Refining a nanobody against the helical face of SpoIIAA-like

The target, SpoIIAA-like from Methylomagnum ishizawai, offers a binder a face built from helices, and that face is chemically mixed. One part is greasy and aromatic: L58, F59, Y62 and A63, with F96 and A100 nearby. Around it lie groups that need a polar or charged partner: D66 and E98 are acidic, R104 is basic, and N103 can form hydrogen bonds. A binder therefore has to bury oily side chains against one patch while satisfying charges and hydrogen bonds beside it. Everything below, structures and outcomes alike, was computed; nothing was measured in an assay.

Target sequence (possibly one domain of the protein): MWRVTYHSDNGVVEAVFGGELTPDELRTAVEATLEAARRHANFLVLADCLELRGGHSLFDLYALVDFLEASGIPPNFKEALLMPGAGREWFEGVEFWETACLNRGLAVRIFSDRAAALAWLLE

The binder was a nanobody, a single antibody domain that reaches its target mainly through three loops, CDR1, CDR2 and CDR3. Residues are numbered sequentially along each chain, not by an antibody scheme.

Starting nanobody sequence: QVQLQESGGGLVQAGGSLRLSCAASGSLFSNVVYGWYRQAPGKQRELVAVILNGITSYADSVKGRFTISRDNAKNTVYLQMDSLRPEDTAVYYCNAELLYKGDGLYWGQGTQVTVSS

Folding the sequences together gives this model.
Amino acid sequence: MWRVTYHSDNGVVEAVFGGELTPDELRTAVEATLEAARRHANFLVLADCLELRGGHSLFDLYALVDFLEASGIPPNFKEALLMPGAGREWFEGVEFWETACLNRGLAVRIFSDRAAALAWLLE
Amino acid sequence: QVQLQESGGGLVQAGGSLRLSCAASGSLFSNVVYGWYRQAPGKQRELVAVILNGITSYADSVKGRFTISRDNAKNTVYLQMDSLRPEDTAVYYCNAELLYKGDGLYWGQGTQVTVSS
């Protein structure tokens, strides 16, 4: 399952992911996140992945980052990924997503603490 | 730095086979993701196949027909393309993405594959 919420108090678009998500569900969630960001003209994204369990492959993540890059993301885009603490093996794609985005000029960082994630987004 | 050089493209009849090669040179690190992409005229570039540490994944449109592999001794990544169809006609690009932060994404120049009916 996934959910997107815009927080008007701080201008953050929050995307929450839980369980196993198929490639189509991931694509749809990213599209909904970008739609919310465009609607509110605010590209500060908190991706809450604490309950994310998989359901997709490395190919699916590569295709998704290509889609994201082609979506016309503005230079002030920032995404904080909220993940369980370091050493969790079931998030093999987490290091890939951060690295792939950074290699494409997209400001993405991983956090294990929500307050730290929000602080980075709002600085 | 990494340099990538593709070869093996050409003209082939439908149902035929080609093997593309992507020779990597320069500084190589562990945990490199290699991919093959293609771009047909008037279309967006699309990911075809990817390999990391022996684990492979494919686009649905090529699954069962294409095979990505790596020869570590030759520093070369291959795309074996079997049962080719006219819709496989495209420029094929390889890339390498180093899984550590910073300037780690490299592209080849591309090789043309043309499948005639």

In the starting model, V33 in CDR1 rested against the target's Y62. V50, L52, S57 and A59 in CDR2, together with L47 in the framework, covered L58, F59 and Y62. Framework residue Y37 hydrogen-bonded to D66. In CDR3, E97 formed a salt bridge with R104 and hydrogen bonds with Y62 and N103, K101 lay against L102, and the backbone of G104 hydrogen-bonded to N103. Each variant below was compared with the parent sequence, meaning the best design so far, and replaced it only if it was predicted to do better.

The first variant carried two CDR3 substitutions, Y100L and L105F. It was predicted to bind about as strongly as the parent sequence, which stayed in place. Y100 had made only light contact with the target's T99 and N103, and L100 kept just the touch on N103. L105 had brushed N103 and R104, whereas F105 settled more firmly against R104. A flat aromatic ring can stack on arginine, but any benefit was too small to show, or was offset by the change at position 100.

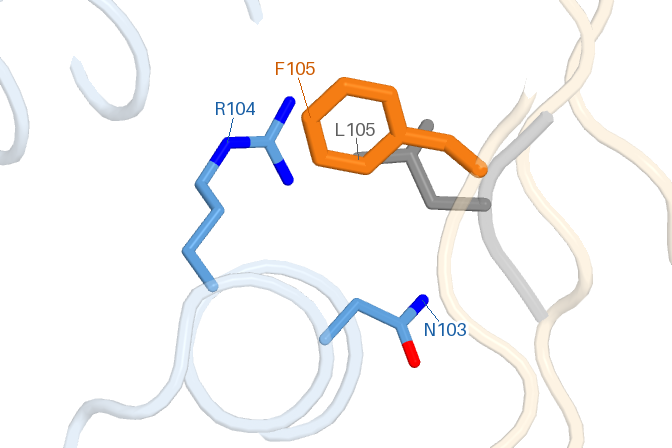
Close-up of L105F, with the old side chain in gray, the new one in orange and the target's N103 and R104 in blue. In every panel, a dashed line is a polar contact in that particular model; only those that persist from model to model count as bonds in the text.

The next variant changed a single CDR3 residue, E97Y. Benchmarked against the parent sequence, it ranked lower for predicted binding and was set aside. E97 had been the most connected residue in the loop, bonded to the target's Y62, N103 and R104 and lying against A100. The model could not place Y97 with any certainty, so its new contacts are unknown. The likely reason for the drop is the lost negative charge, since tyrosine cannot form a salt bridge with R104.

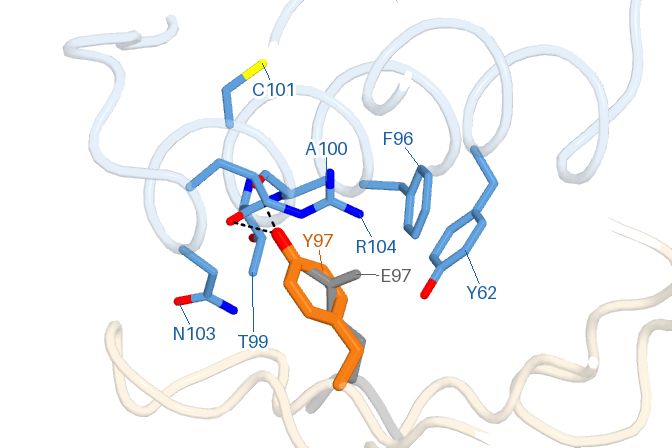
Close-up of E97Y beside the target's Y62, F96, T99, A100, C101, N103 and R104.

Two substitutions to glycine followed, S57G in CDR2 and D103G in CDR3. Relative to the parent sequence, the pair seemed to favor complex formation in the predictions, and both were carried forward. S57 had rested on the target's F59, and G57 kept only a faint contact there. Position 103 lay lightly against N103 before and after. Elsewhere, L47 gained contact with A63 while K101 lost L102. Glycine gives a loop more freedom to adapt, which may have helped, but the contacts do not explain the gain or divide it between the two changes.

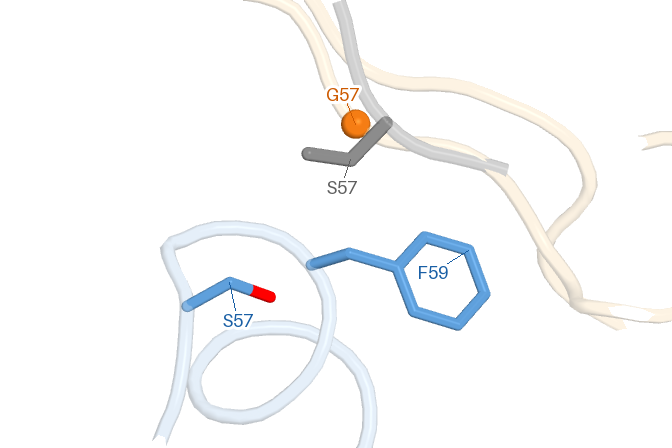
Close-up of S57G beside the target's S57 and F59.

I55E in CDR2 and L98E in CDR3 were then made together, each replacing an oily side chain with an acidic one. The pair probably improved binding, according to the predictions, and both joined the parent sequence. I55 had lightly touched the target's L58 and E92, and E55 kept only L58. At position 98, the contact was a hydrogen bond from the binder's backbone to N103, which survived the change of side chain. K101 regained L102, and the backbone bond from G104 to N103 passed to G103. V33 lost F96 and E97 lost A100, so the contacts offer no clear reason for the improvement.

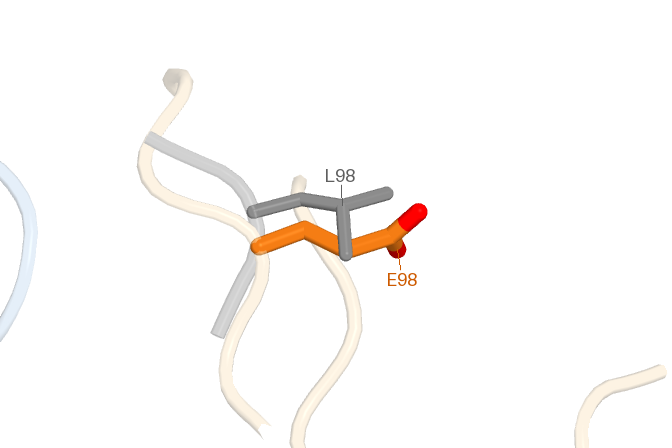
Close-up of L98E, where no target residue is close enough to be drawn.

V50L lengthened an oily side chain in CDR2. This variant was predicted to bind as strongly as the parent sequence, which was kept. V50 sat against the target's L58 and F59, and L50 held both and added Y62. In CDR3, L99 lost its contact with T99. The greasy patch apparently accepted either side chain, with the extra reach bringing no net gain.

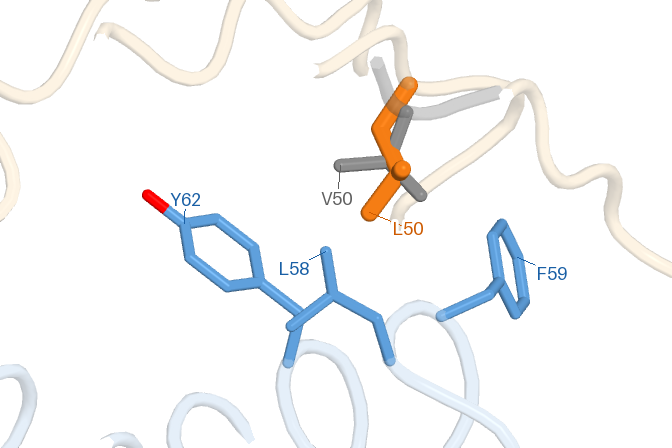
Close-up of V50L against the target's L58, F59 and Y62.

The following variant combined G57S, which restored the starting residue in CDR2, with E97N in CDR3. Benchmarked against the parent sequence, it ranked lower for predicted binding and went no further. S57 rested on the target's F59 again and its side chain hydrogen-bonded to that residue's backbone. N97 still hydrogen-bonded to N103 and lay against Y62 and N103, but it lost the hydrogen bond to Y62 and the salt bridge with R104. Asparagine resembles a shortened glutamate without the charge, so the missing salt bridge is the likelier cause, though the serine may have contributed.

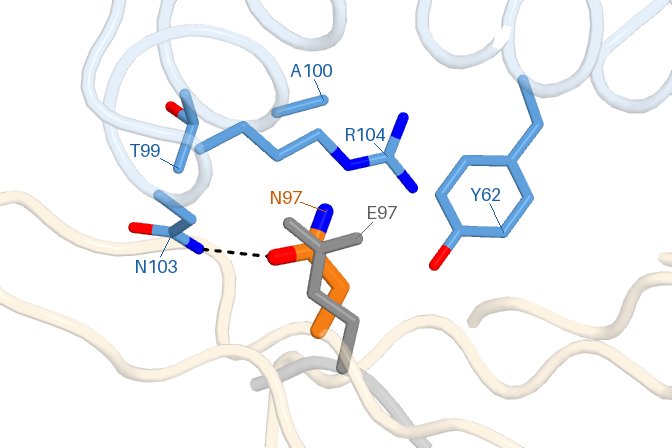
Close-up of E97N beside the target's Y62, T99, A100, N103 and R104.

A59T in CDR2 was paired with G103V in CDR3. Relative to the parent sequence, these substitutions seemed to disfavor complex formation in the predictions, and neither was kept. A59 had sat closely on the target's F59, while T59 only grazed it. V103 lost the backbone hydrogen bond to N103 that G103 had made. E97 gained contact with A100 and N103, evidently without compensating. Both new side chains are bulkier and branched, which may have hindered a close fit, but the pair cannot be separated.

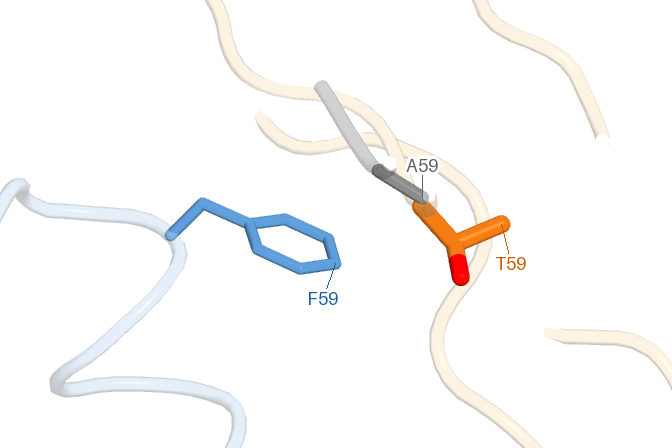
Close-up of A59T beside the target's F59.

E97D and K101L, both in CDR3, came next. Together they probably made no difference to predicted binding, and the parent sequence stayed. D97 kept the hydrogen bonds to the target's Y62 and N103 and the salt bridge with R104, and it also lay against Y62. L101 touched L102 more lightly than K101 had. The backbone bond from G103 to N103 disappeared, while V33 gained F96 and E55 gained firmer contact with L58. Aspartate carries the same charge as glutamate on a shorter side chain, which fits the unchanged result.

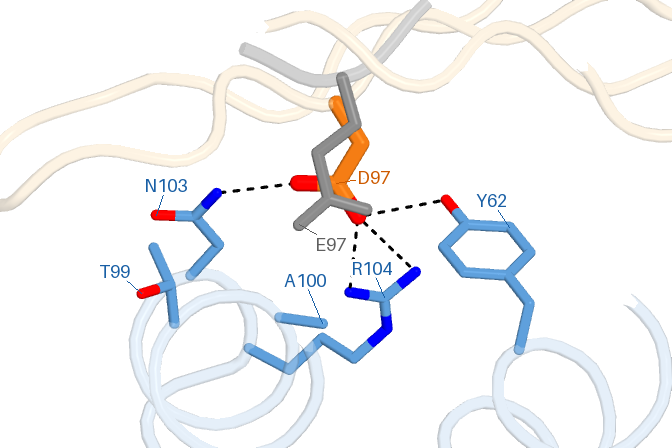
Close-up of E97D beside the target's Y62, T99, A100, N103 and R104.

L52Y in CDR2 was combined with N95F in CDR3. This variant was predicted to bind as strongly as the parent sequence, and no change was carried forward. Y52 stayed against the target's L58, as L52 had been. N95 had hydrogen-bonded to Y62, and F95 replaced that bond with ring contact. Framework residue R45 gained salt bridges with D66 and E69, while V50 lost L58 and G103 lost its backbone bond to N103. Aromatic side chains suit an oily surface, so the exchanges may simply have balanced.

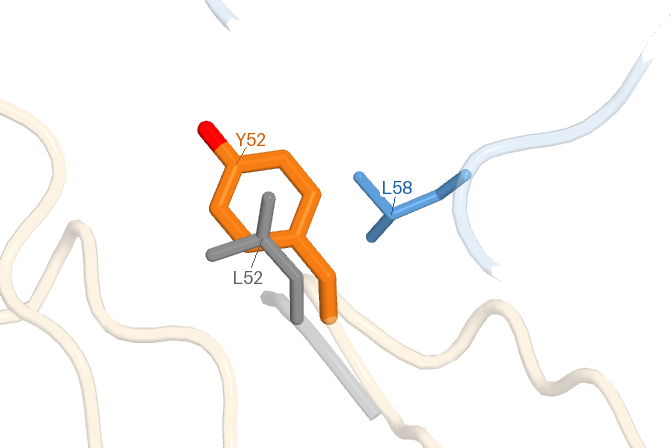
Close-up of L52Y beside the target's L58.

Y100W and G103E then altered CDR3 at two positions. Benchmarked against the parent sequence, the variant ranked lower for predicted binding and was dropped. W100 made the same light contacts with the target's T99 and N103 as Y100 had. E103 only skimmed N103, without the backbone hydrogen bond that G103 had made, although E97 gained contact with N103. The larger ring brought no new contact, and position 103 again fared poorly with a side chain, but the pair does not show which change did the harm.

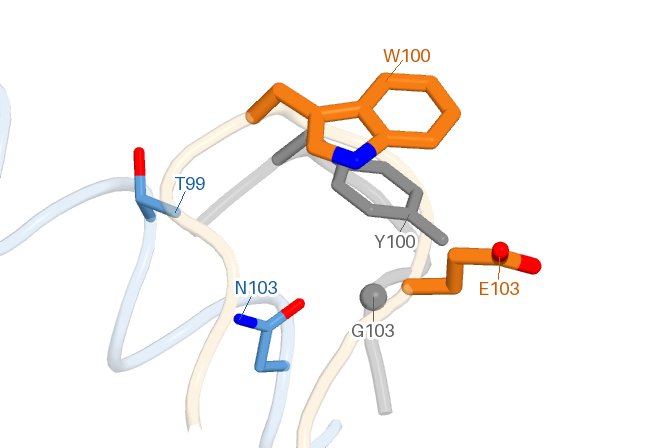
Close-up of Y100W and G103E beside the target's T99 and N103.

G57F in CDR2 was tested alongside G103S in CDR3. Relative to the parent sequence, the pair seemed to disfavor complex formation in the predictions, and it was not adopted. F57 spread over the target's S57, L58 and F59, far more contact than G57 had made. Meanwhile S103 lost the backbone bond to N103, Y37 lost its hydrogen bond to D66, and V50 lost L58. More local contact did not mean a better prediction; a bulky ring at 57 may have disturbed its neighbors, though the serine may share the blame.

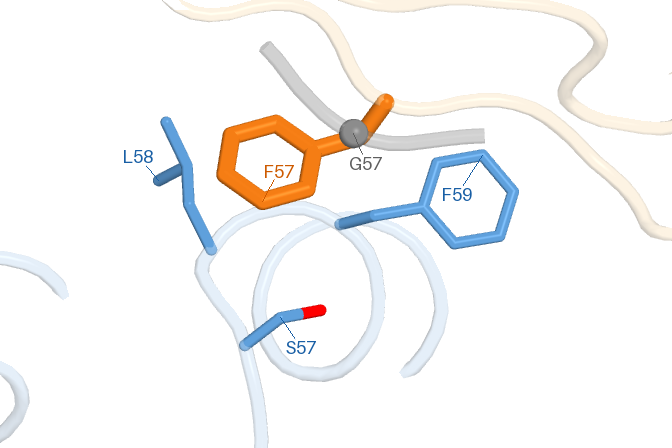
Close-up of G57F beside the target's S57, L58 and F59.

V32T in CDR1 and E98R in CDR3 were introduced together. They probably impaired binding, by the predictions, and the parent sequence was retained. Neither V32 nor T32 had a steady contact with the target. R98 kept the backbone hydrogen bond to N103, but G103 lost its own, while E97 gained A100. Arginine reverses the charge at 98, right beside E97, which pairs with the target's basic R104. A positive charge may be unwelcome in that stretch, although this pair alone could not prove it.

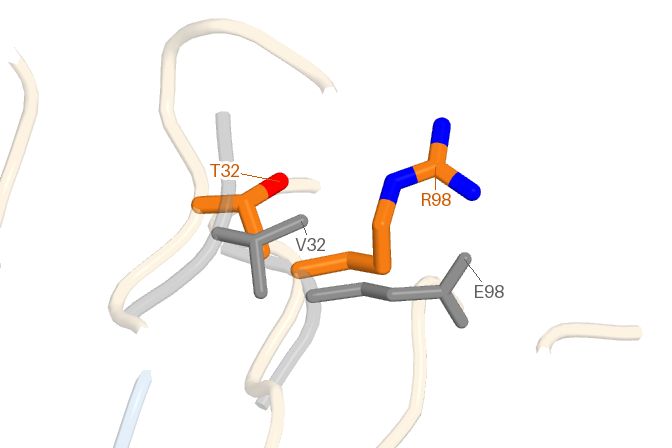
Close-up of E98R and V32T, where no target residue is close enough to be drawn.

V33I added one carbon to an oily side chain in CDR1. This binder was predicted to bind more strongly than the parent sequence and replaced it. V33 had rested on the target's Y62 alone, whereas I33 reached L58, Y62 and F96. R45 gained a salt bridge with D66, and K101 gained contact with the target's E98. In exchange, Y37 lost its hydrogen bond to D66, V50 lost L58, and L99 lost T99. As this was a single substitution, the gain belongs to it, and fuller coverage of the greasy patch is the plausible reason.

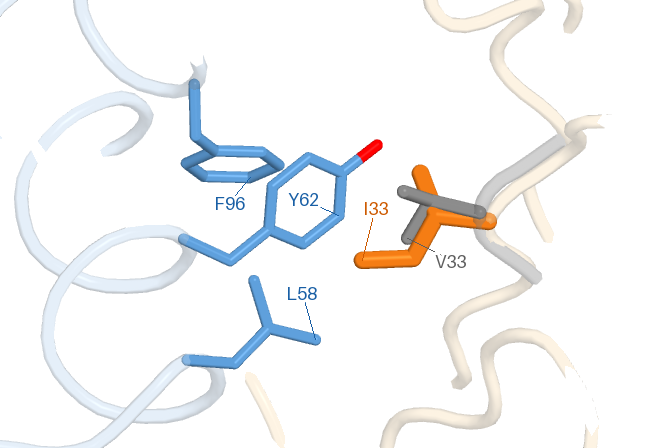
Close-up of V33I against the target's L58, Y62 and F96.

G54E in CDR2 was combined with a second test of E97D. Benchmarked against the parent sequence, the variant ranked equally for predicted binding, so nothing changed. Neither G54 nor E54 had a steady contact with the target. D97 again kept every bond of E97, to the target's Y62, N103 and R104. Y37 recovered D66 and V50 recovered L58, while I33 lost L58, R45 lost D66 and K101 lost the target's E98. The result again suggests that the acid at 97 matters more than its length.

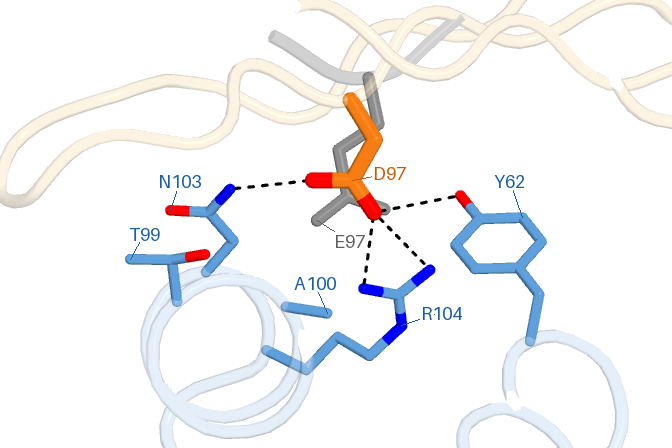
Close-up of E97D, made alongside G54E, beside the target's Y62, T99, A100, N103 and R104.

V32T returned on its own. Relative to the parent sequence, it seemed to leave complex formation unaffected in the predictions, and V32 was kept. Valine and threonine are similar in size, and neither had a steady contact with the target. This casts suspicion for the earlier loss with E98R on the arginine, with the caution that the parent sequence had since gained I33.

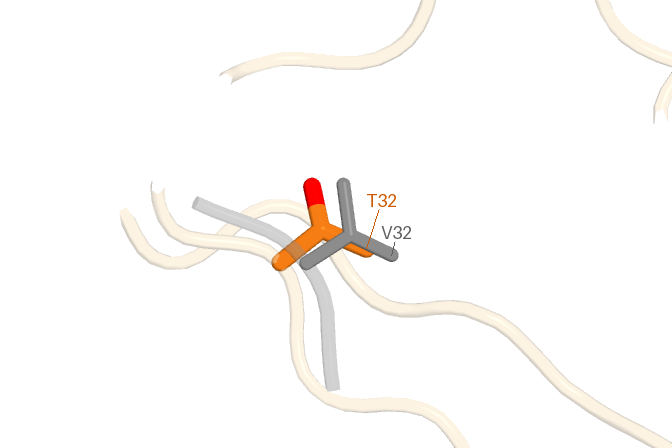
Close-up of V32T, where no target residue is close enough to be drawn.

E97D appeared once more, now with G102I in CDR3. The pair probably impaired binding, according to the predictions, and was rejected. D97 kept its bonds to the target's Y62, N103 and R104, as before. I102 rested on the target's L102 but lost the backbone hydrogen bond that G102 had made to N103. Since E97D had twice been neutral in other company, G102I is the likelier culprit, and the lost backbone bond is a reasonable explanation.

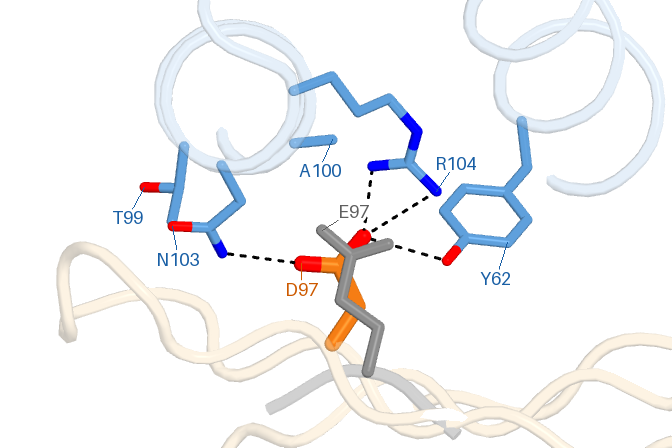
Close-up of E97D, made alongside G102I, beside the target's Y62, T99, A100, N103 and R104.

L105W placed a large aromatic side chain near the end of CDR3. This binder was predicted to bind far more weakly than the parent sequence, which remained in place. W105 stayed against the target's R104, as L105 had, and its side chain added a hydrogen bond to the backbone of N103. Yet G102 lost its backbone bond to N103, R45 lost its salt bridge with D66, and K101 lost the target's E98; only Y37 gained, recovering D66. Tryptophan's bulk probably forced the loop to shift, costing more than the new bond returned.

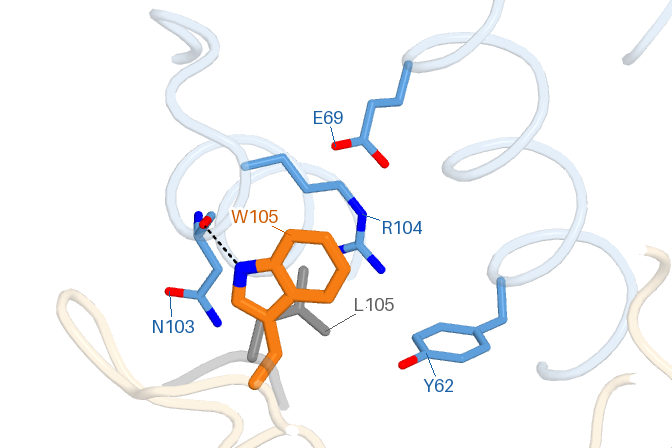
Close-up of L105W beside the target's Y62, E69, N103 and R104.

The best design overall was therefore the parent sequence that carried V33I, I55E, S57G, L98E and D103G. It was predicted to bind far more strongly than the starting nanobody, and its modelled interface was confident.

Final nanobody sequence: QVQLQESGGGLVQAGGSLRLSCAASGSLFSNVIYGWYRQAPGKQRELVAVILNGETGYADSVKGRFTISRDNAKNTVYLQMDSLRPEDTAVYYCNAEELYKGGGLYWGQGTQVTVSS

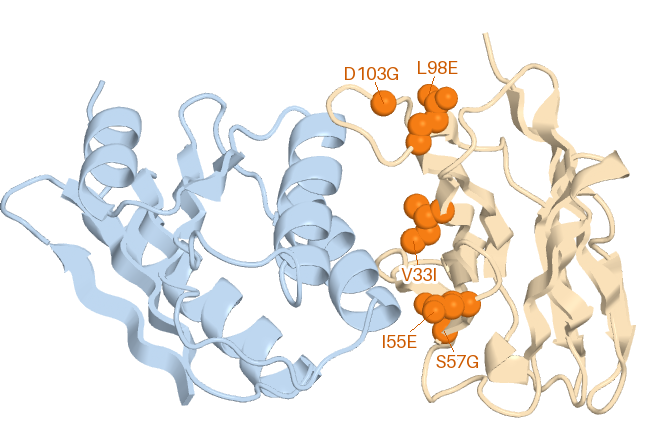
The whole final complex, with the target in pale blue, the binder in pale orange and the side chains that differ from the start as orange spheres.

Taken together, the predictions favored a binder that divides its work as the target's surface does. Against L58, F59, Y62 and F96 they favored oily side chains: isoleucine at 33, which was better than valine, and valine or leucine at 50. Leucine served at 52, where tyrosine was also tolerated alongside N95F. A59 gave close contact with F59, and threonine there coincided with a loss. At 57, glycine was part of a gain, while serine and phenylalanine were each part of a loss, always with a second change present.

Facing R104, N103 and Y62, position 97 called for an acid. Glutamate and aspartate served equally well, while uncharged tyrosine failed and asparagine was part of a losing pair. At 98, glutamate belonged to a winning pair and arginine to a losing one, so an acid looks preferable there, with some doubt. Near D66, Y37 and R45 offered alternative polar partners.

The backbone of CDR3 mattered too. Glycine at 102 and 103 could hydrogen-bond to N103, and each larger residue tried there came with a weaker prediction, though never alone. That bond from 103 also vanished in some neutral variants, so its loss by itself decides little. At 105, leucine was suitable and phenylalanine was tolerated alongside Y100L, but tryptophan was clearly too much. The predictions thus advise filling the greasy patch snugly, keeping the acid at 97, and avoiding bulk in the tight parts of CDR3, even when a larger side chain promises an extra contact.